Shaping a nanobody against the exodeoxyribonuclease 7 small subunit

Our target is the small subunit of exodeoxyribonuclease 7 from Bacillota: MTFEQNLKKLEQIADKMEDKDTSLDEGLKLFDEGVKLAEECMKKLEESSGKVTELSERLEKLRISDGEDGGE

Our starting binder is a nanobody, numbered sequentially along its chain: QVQLVESGGGLVQAGGSLRLSCAASGRTIRYYAVGWFRQAPGKERESVAAIRSSGGSTHYADSVKGRFTISRDNSKNTVYLQMNSLKPEDTAVYYCAAGIALRLDREEFYAYWGQGTQVTVSS

Predicted structure:
Amino acid sequence: MTFEQNLKKLEQIADKMEDKDTSLDEGLKLFDEGVKLAEECMKKLEESSGKVTELSERLEKLRISDGEDGGE
Amino acid sequence: QVQLVESGGGLVQAGGSLRLSCAASGRTIRYYAVGWFRQAPGKERESVAAIRSSGGSTHYADSVKGRFTISRDNSKNTVYLQMNSLKPEDTAVYYCAAGIALRLDREEFYAYWGQGTQVTVSS
Repeated sequence: MTFEQNLKKLEQIADKMEDKDTSLDEGLKLFDEGVKLAEECMKKLEESSGKVTELSERLEKLRISDGEDGGE
Repeated sequence: QVQLVESGGGLVQAGGSLRLSCAASGRTIRYYAVGWFRQAPGKERESVAAIRSSGGSTHYADSVKGRFTISRDNSKNTVYLQMNSLKPEDTAVYYCAAGIALRLDREEFYAYWGQGTQVTVSS
């Protein structure tokens, strides 16, 4: 799959996540898939893994927040 | 390495217009989504507008829809925010950001950030 095809797939995942018919469980799975794809795309664009690591740490916090983890 | 520099900020009267520019250097930003975020004193930073690498998909905060337009010119490695019908509530530091964004309105997806440009709208 080309880099441009990966970017297009990322947009398709994003559109599906915002679909009103998408369940919470489906949305969480789409988010996980989309995060992994965004990290892969970023790796191909970056020569340094440091920026990708920083991105992964920020996105993990976002995953926890979007998962409605109220148990804090 | 991508460096982003915002320009075009300043003081403007309510109802006026400004165009912000985000000039990128180091690498082309053609593959990155680019977003504008703003932070007013005492408030959290919020998404304003964003545009995907394709140039067709955009996001606008509800508070700016119909007044602000984001565009990109990949030949100049630059993204613009045209701000019309400005209100005092638009007063903030405006930041340009670039990244591979699953969600255009979430700052967590943006790896590169500019230093910000001040926009002040007087009544």

Every structure and binding effect here comes from computation, and none is measured.

The site lies on the target's helices. The nanobody's CDR3 lays Ile100 and Leu102 on a hydrophobic surface that includes target Leu7, Leu10, Met17, Phe31 and Met42, and reaches on to Arg58, Leu62 and Asp66. CDR1 sits by target Glu4, Leu45 and Glu46, and CDR2 meets Glu11. Each variant is compared with the best so far, our working design.

We begin with L102W. Binder Leu102 rests against target Leu10, Ile13, Ala14, Met17, Phe31 and Gly34. The variant scores far below the working design. The model cannot place it reliably, perhaps because the loop, as it stands, cannot seat the larger ring.

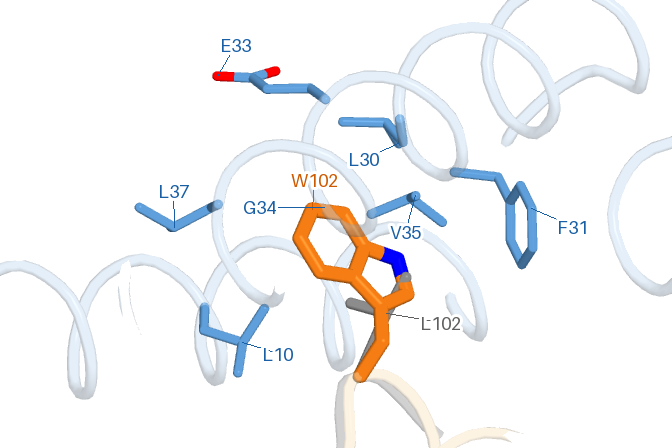
L102W overlaid on the earlier pose near target Leu10, Phe31 and Gly34, with the old side chain gray, the new one orange and target residues blue. The close-ups each come from a single predicted structure, whose polar contacts are dashed; a bond that most other predictions lack is treated as absent in the text.

Next come Y32R and A111D together. Binder Tyr32 lies on target Leu45 and hydrogen bonds to Glu46, while Ala111 makes a backbone hydrogen bond to Lys51. By the model, this pair is much less likely to bind, and no convincing pose emerges. New charges beside a hydrophobic surface may be costly, but we cannot separate the substitutions.

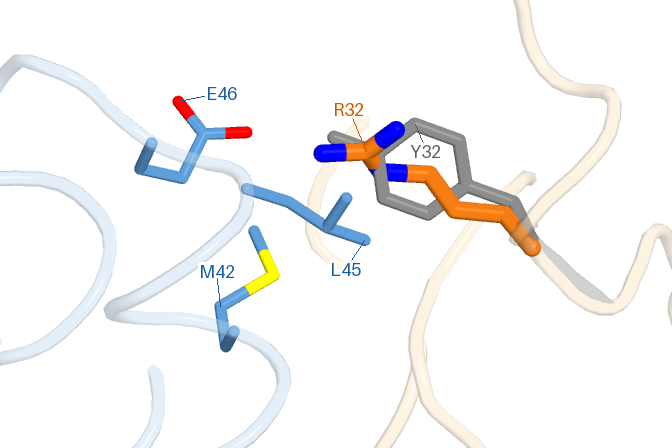
Y32R overlaid on the earlier pose, with target Met42, Leu45 and Glu46.

With I100L we alter a residue nestled among target Leu7, Ala38, Cys41, Met42 and Leu45. The variant falls far below the working design and has no dependable pose. Leucine is as large and as hydrophobic as isoleucine, so the position of the branch probably matters.

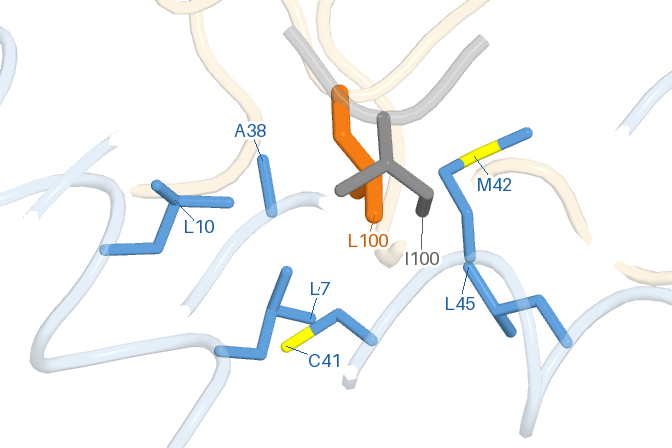
I100L among target Leu7, Leu10, Ala38, Cys41, Met42 and Leu45.

A111L enlarges the alanine whose backbone bonds to target Lys51. The score is essentially unchanged. Leucine now touches target Met42, Glu46 and Lys51, and binder Tyr32 gains Met42, but the backbone bond goes, as does binder Glu108's packing on target Arg58. Gains and losses seem to cancel, so we keep alanine.

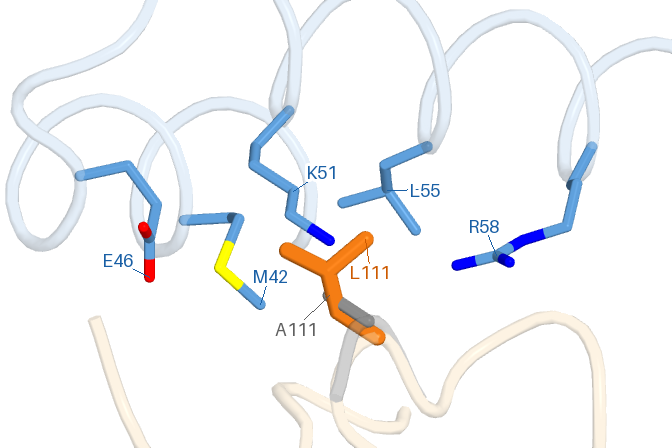
A111L with target Met42, Glu46, Lys51 and Arg58.

L102M returns to the leucine lying between target Leu10, Met17 and Phe31. The model finds this variant far less likely to bind and gives it no trustworthy placement. Methionine is hydrophobic too, but its flexible, unbranched chain may fill the space less firmly.

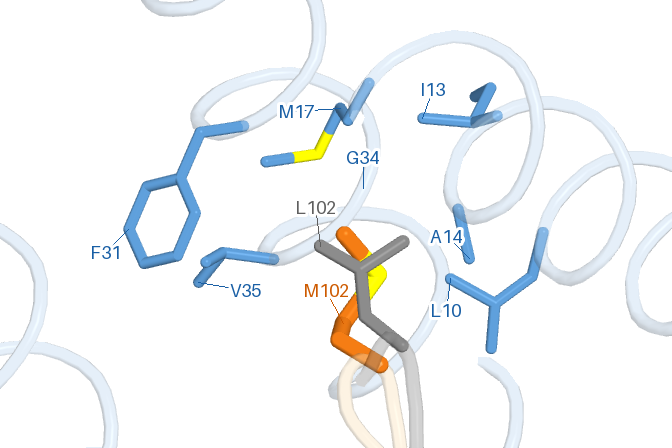
L102M with target Leu10, Ile13, Ala14, Met17 and Phe31.

Now consider A101P, where the binder's alanine only grazes target Leu10. This variant scores above the working design and takes its place. Proline also just brushes Leu10. Binder Ser57 gains a backbone hydrogen bond to target Glu11, while binder Ile100, Arg106 and Glu108 lose packing on target Ala38, Leu62 and Arg58, respectively. These contacts hardly explain the gain. Proline restricts the backbone, so it may hold CDR3 in a useful shape.

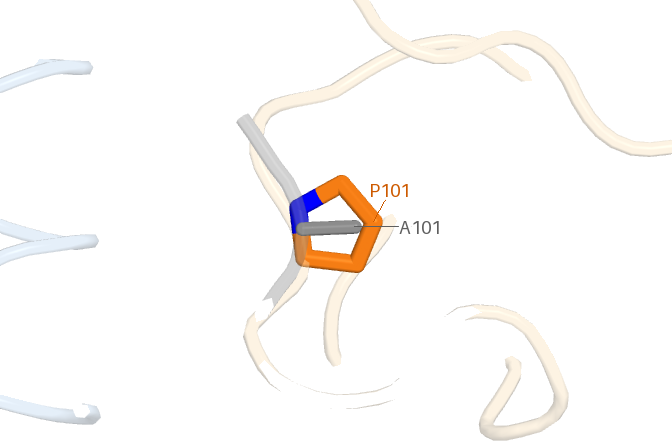
A101P, with no target residue close enough to be drawn.

On that background we try G56I with Y112H. Binder Gly56 lightly touches target Glu11, and Tyr112 lies against Met42 and Glu46, hydrogen bonding to the latter. The pair scores about level with the working design. Ile56 finds no lasting partner, and binder Ser57 loses its backbone bond to target Glu11. His112 keeps the Glu46 bond and trades its packing for target Lys51. Both positions appear tolerant, but neither substitution is kept.

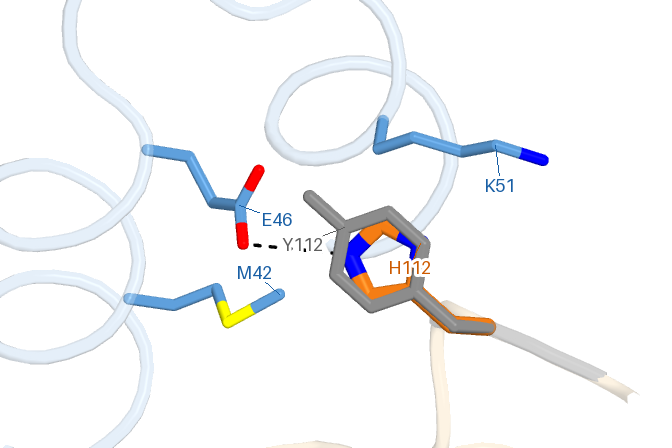
Y112H with target Met42, Glu46 and Lys51, the old binder overlaid on the new pose.

S57Y replaces a serine that hydrogen bonds to target Glu11, including through the backbone. The variant is less likely to bind, by the model. Tyrosine leans on Glu11 and Asp15 and bonds to Asp15, but the Glu11 bonds disappear, and binder Tyr31 leaves target Leu7. A small hydroxyl side chain probably suits this acidic patch better than a bulky ring.

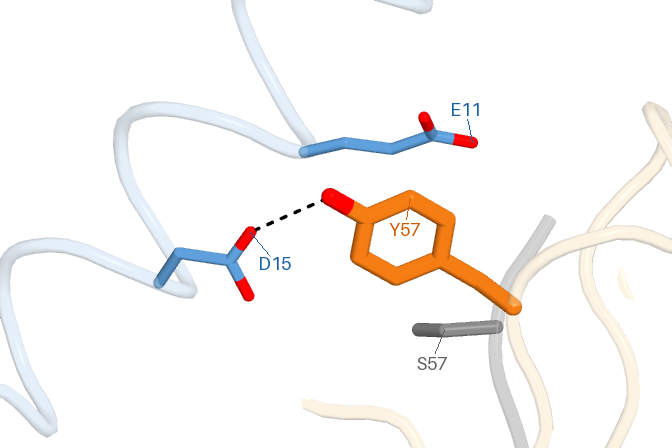
S57Y beside target Glu11 and Asp15.

Then we combine L102W and R103F. In the working design, binder Leu102 contacts target Leu10, Ala14, Met17, Phe31 and Gly34, and Arg103 forms a salt bridge with Glu18. The combination scores above that design, and we carry both substitutions forward.

The pose shifts. Trp102 spreads over target Leu10, Ile13, Ala14, Met17, Gly34, Val35 and Ala38, while Phe103 gives up the salt bridge and covers Met17 and Phe31. Binder Tyr31 lets go of target Phe3, Leu45 and its hydrogen bond to Glu4, and picks up Lys8. Binder Tyr32 gains target Leu7, and Gln1 bonds to the backbone of target Ser48. Fuller coverage of the hydrophobic surface is a plausible reason for the gain. Remember that L102W alone scored far below the starting design. Tryptophan may need Pro101, the new neighbour at 103, or both.

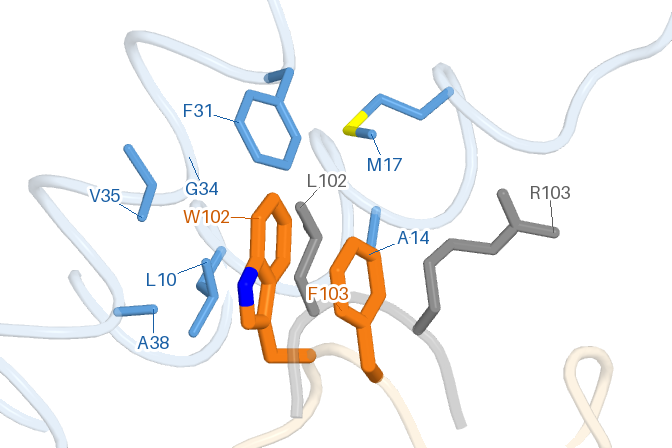
L102W and R103F with target Leu10, Ala14, Met17, Phe31, Val35 and Ala38.

G99I and Y110H change binder residues that only skim the target, Gly99 at Leu45 and Tyr110 at Met42. Together they score far below the working design, with no credible pose. Such slight contacts do not account for that. Glycine may give the loop room or a backbone shape it needs, though either substitution could be responsible.

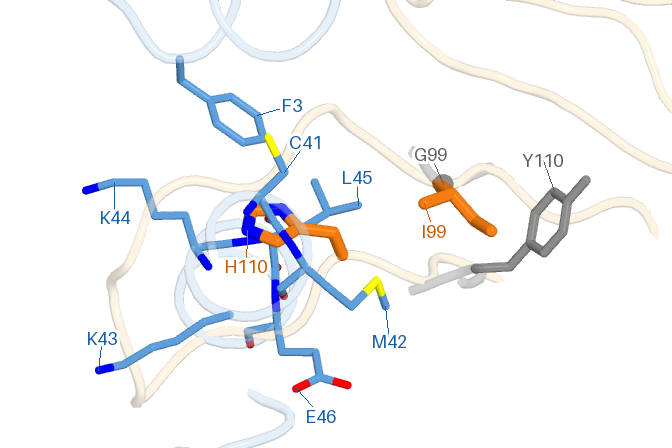
G99I and Y110H overlaid on the earlier pose, near target Met42, Leu45 and Glu46.

P101A restores the original alanine at a position where proline now presses against target Leu7, Leu10 and Glu11. The variant is far less likely to bind, by the model, which cannot settle on a pose. This isolates the proline's contribution in the current loop, probably a mix of rigidity and close packing.

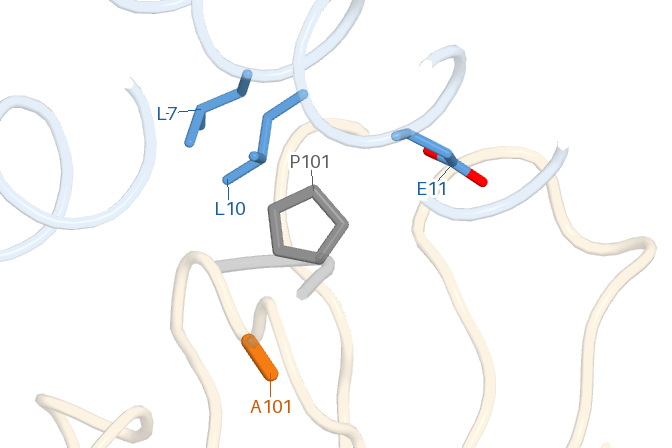
P101A overlaid on the earlier pose, with target Leu7, Leu10 and Glu11.

P101Y puts an aromatic ring in place of that same proline, against target Leu7, Leu10 and Glu11. It scores far below the working design, and its placement is unreliable. A larger side chain apparently cannot stand in for proline's compact shape and constrained backbone.

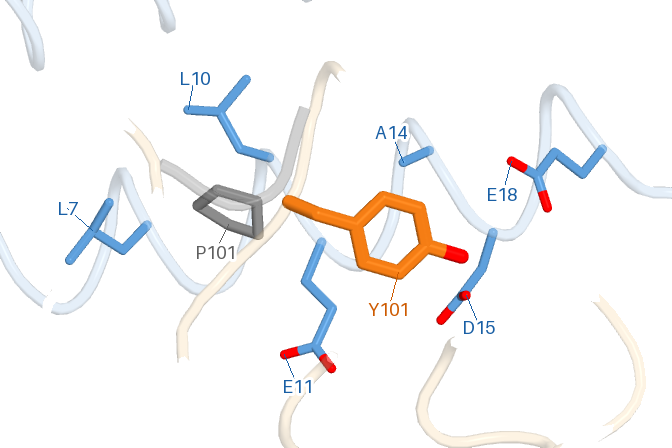
P101Y with target Leu7, Leu10, Glu11, Ala14 and Asp15.

For I100F, the starting point is an isoleucine now surrounded by target Leu7, Leu10, Ala38, Cys41 and Met42. Predicted binding becomes much less likely, and no clear pose remains. Taken with I100L, this suggests a pocket that selects for shape as well as hydrophobicity.

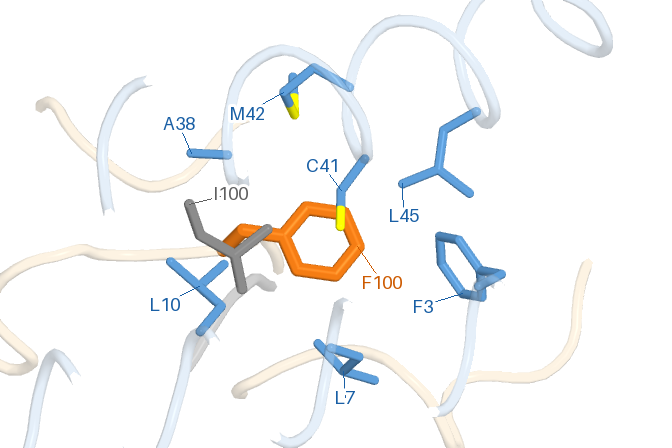
I100F among target Leu7, Leu10, Ala38, Cys41 and Met42.

We next pair S53T with F103L. Binder Ser53 hydrogen bonds to target Glu11, including through the backbone, and Phe103 covers Met17 and Phe31. The score hardly moves, so the working design stays. Threonine preserves the bonds and adds packing on Glu11. Leucine only brushes Met17 and Phe31, but binder Trp102 now reaches Phe31, which may compensate. Binder Tyr31 and Pro101 lose target Leu7 and Leu10, respectively. An aromatic ring at 103 seems dispensable in this combination.

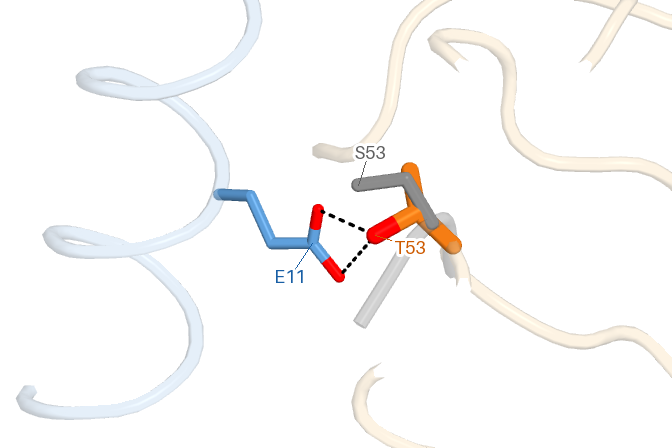
S53T beside target Glu11.

I100P and Y110R replace the isoleucine in the pocket of target Leu7, Leu10, Ala38, Cys41 and Met42, and the tyrosine that skims Met42. This variant lands far below the working design, without a believable pose. Losing isoleucine would fit the earlier results at 100, but both variants that change Tyr110 also fare badly, so the cause stays open.

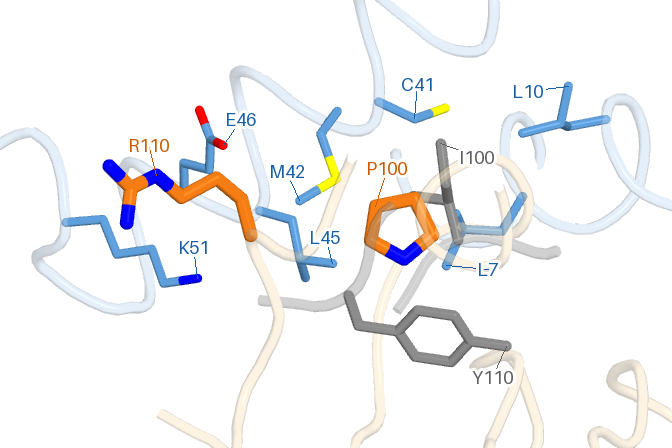
I100P and Y110R overlaid on the earlier pose, with target Leu7, Leu10, Cys41, Met42 and Lys51.

In S57H with P101K, the binder's serine now hydrogen bonds to target Asp15, and its proline sits on Leu7, Leu10 and Glu11. The model rates the pair much less likely to bind and cannot position it with confidence. Positive charge might seem suited to these acidic neighbours, yet other replacements at each position also lowered the score, so either could contribute.

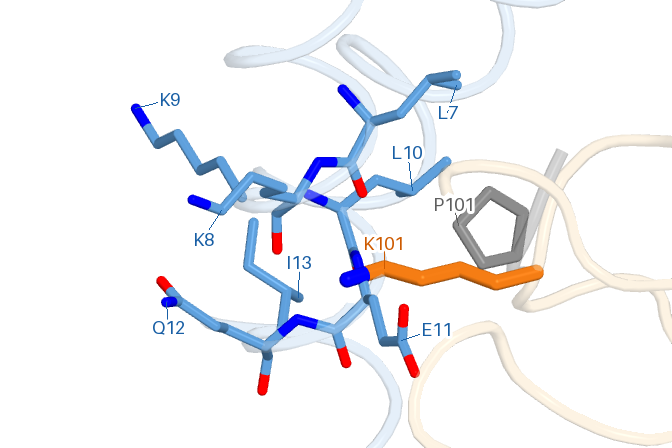
P101K overlaid on the earlier pose, with target Leu7, Lys8, Leu10 and Glu11.

The best design overall carries A101P, L102W and R103F: QVQLVESGGGLVQAGGSLRLSCAASGRTIRYYAVGWFRQAPGKERESVAAIRSSGGSTHYADSVKGRFTISRDNSKNTVYLQMNSLKPEDTAVYYCAAGIPWFLDREEFYAYWGQGTQVTVSS

It scores far above the starting nanobody, although its predicted interface is only moderately confident.

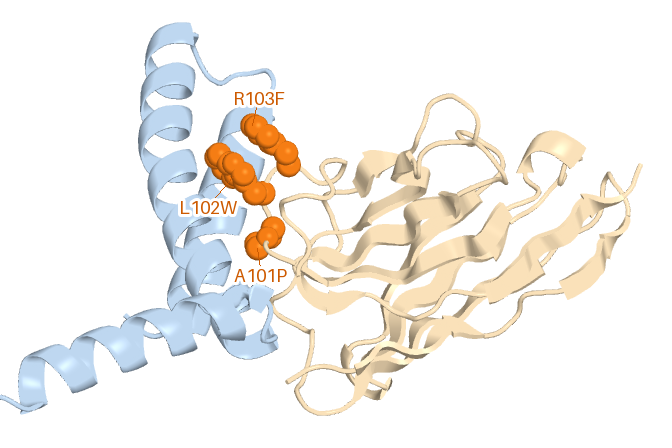
The final complex, with the target pale blue, the binder pale orange and the side chains that differ from the start as orange spheres.

So what does this target want? The predictions favor a firm, hydrophobic CDR3 laid across its helices. That means isoleucine at 100 for the pocket around target Ala38, Cys41 and Met42, and proline at 101 against Leu7 and Leu10. With those in place, they favor tryptophan at 102 together with a hydrophobic residue at 103, beside target Met17 and Phe31. Around this core, the modelled interface uses binder Tyr31 and Tyr32 near target Leu7, and Arg52 and the small hydroxyl residues at 53, 54 and 57 for the acidic patch of target Glu11, Asp15 and Glu18.

The predictions argue against replacing Ile100 or Pro101, putting bulk at 57, or changing 102 alone in the starting loop. They also suggest caution at binder Tyr32, Gly99 and Tyr110, though these were only changed in pairs. Positions 56, 111 and 112 accept some substitutions, but offer no predicted gain from those tried.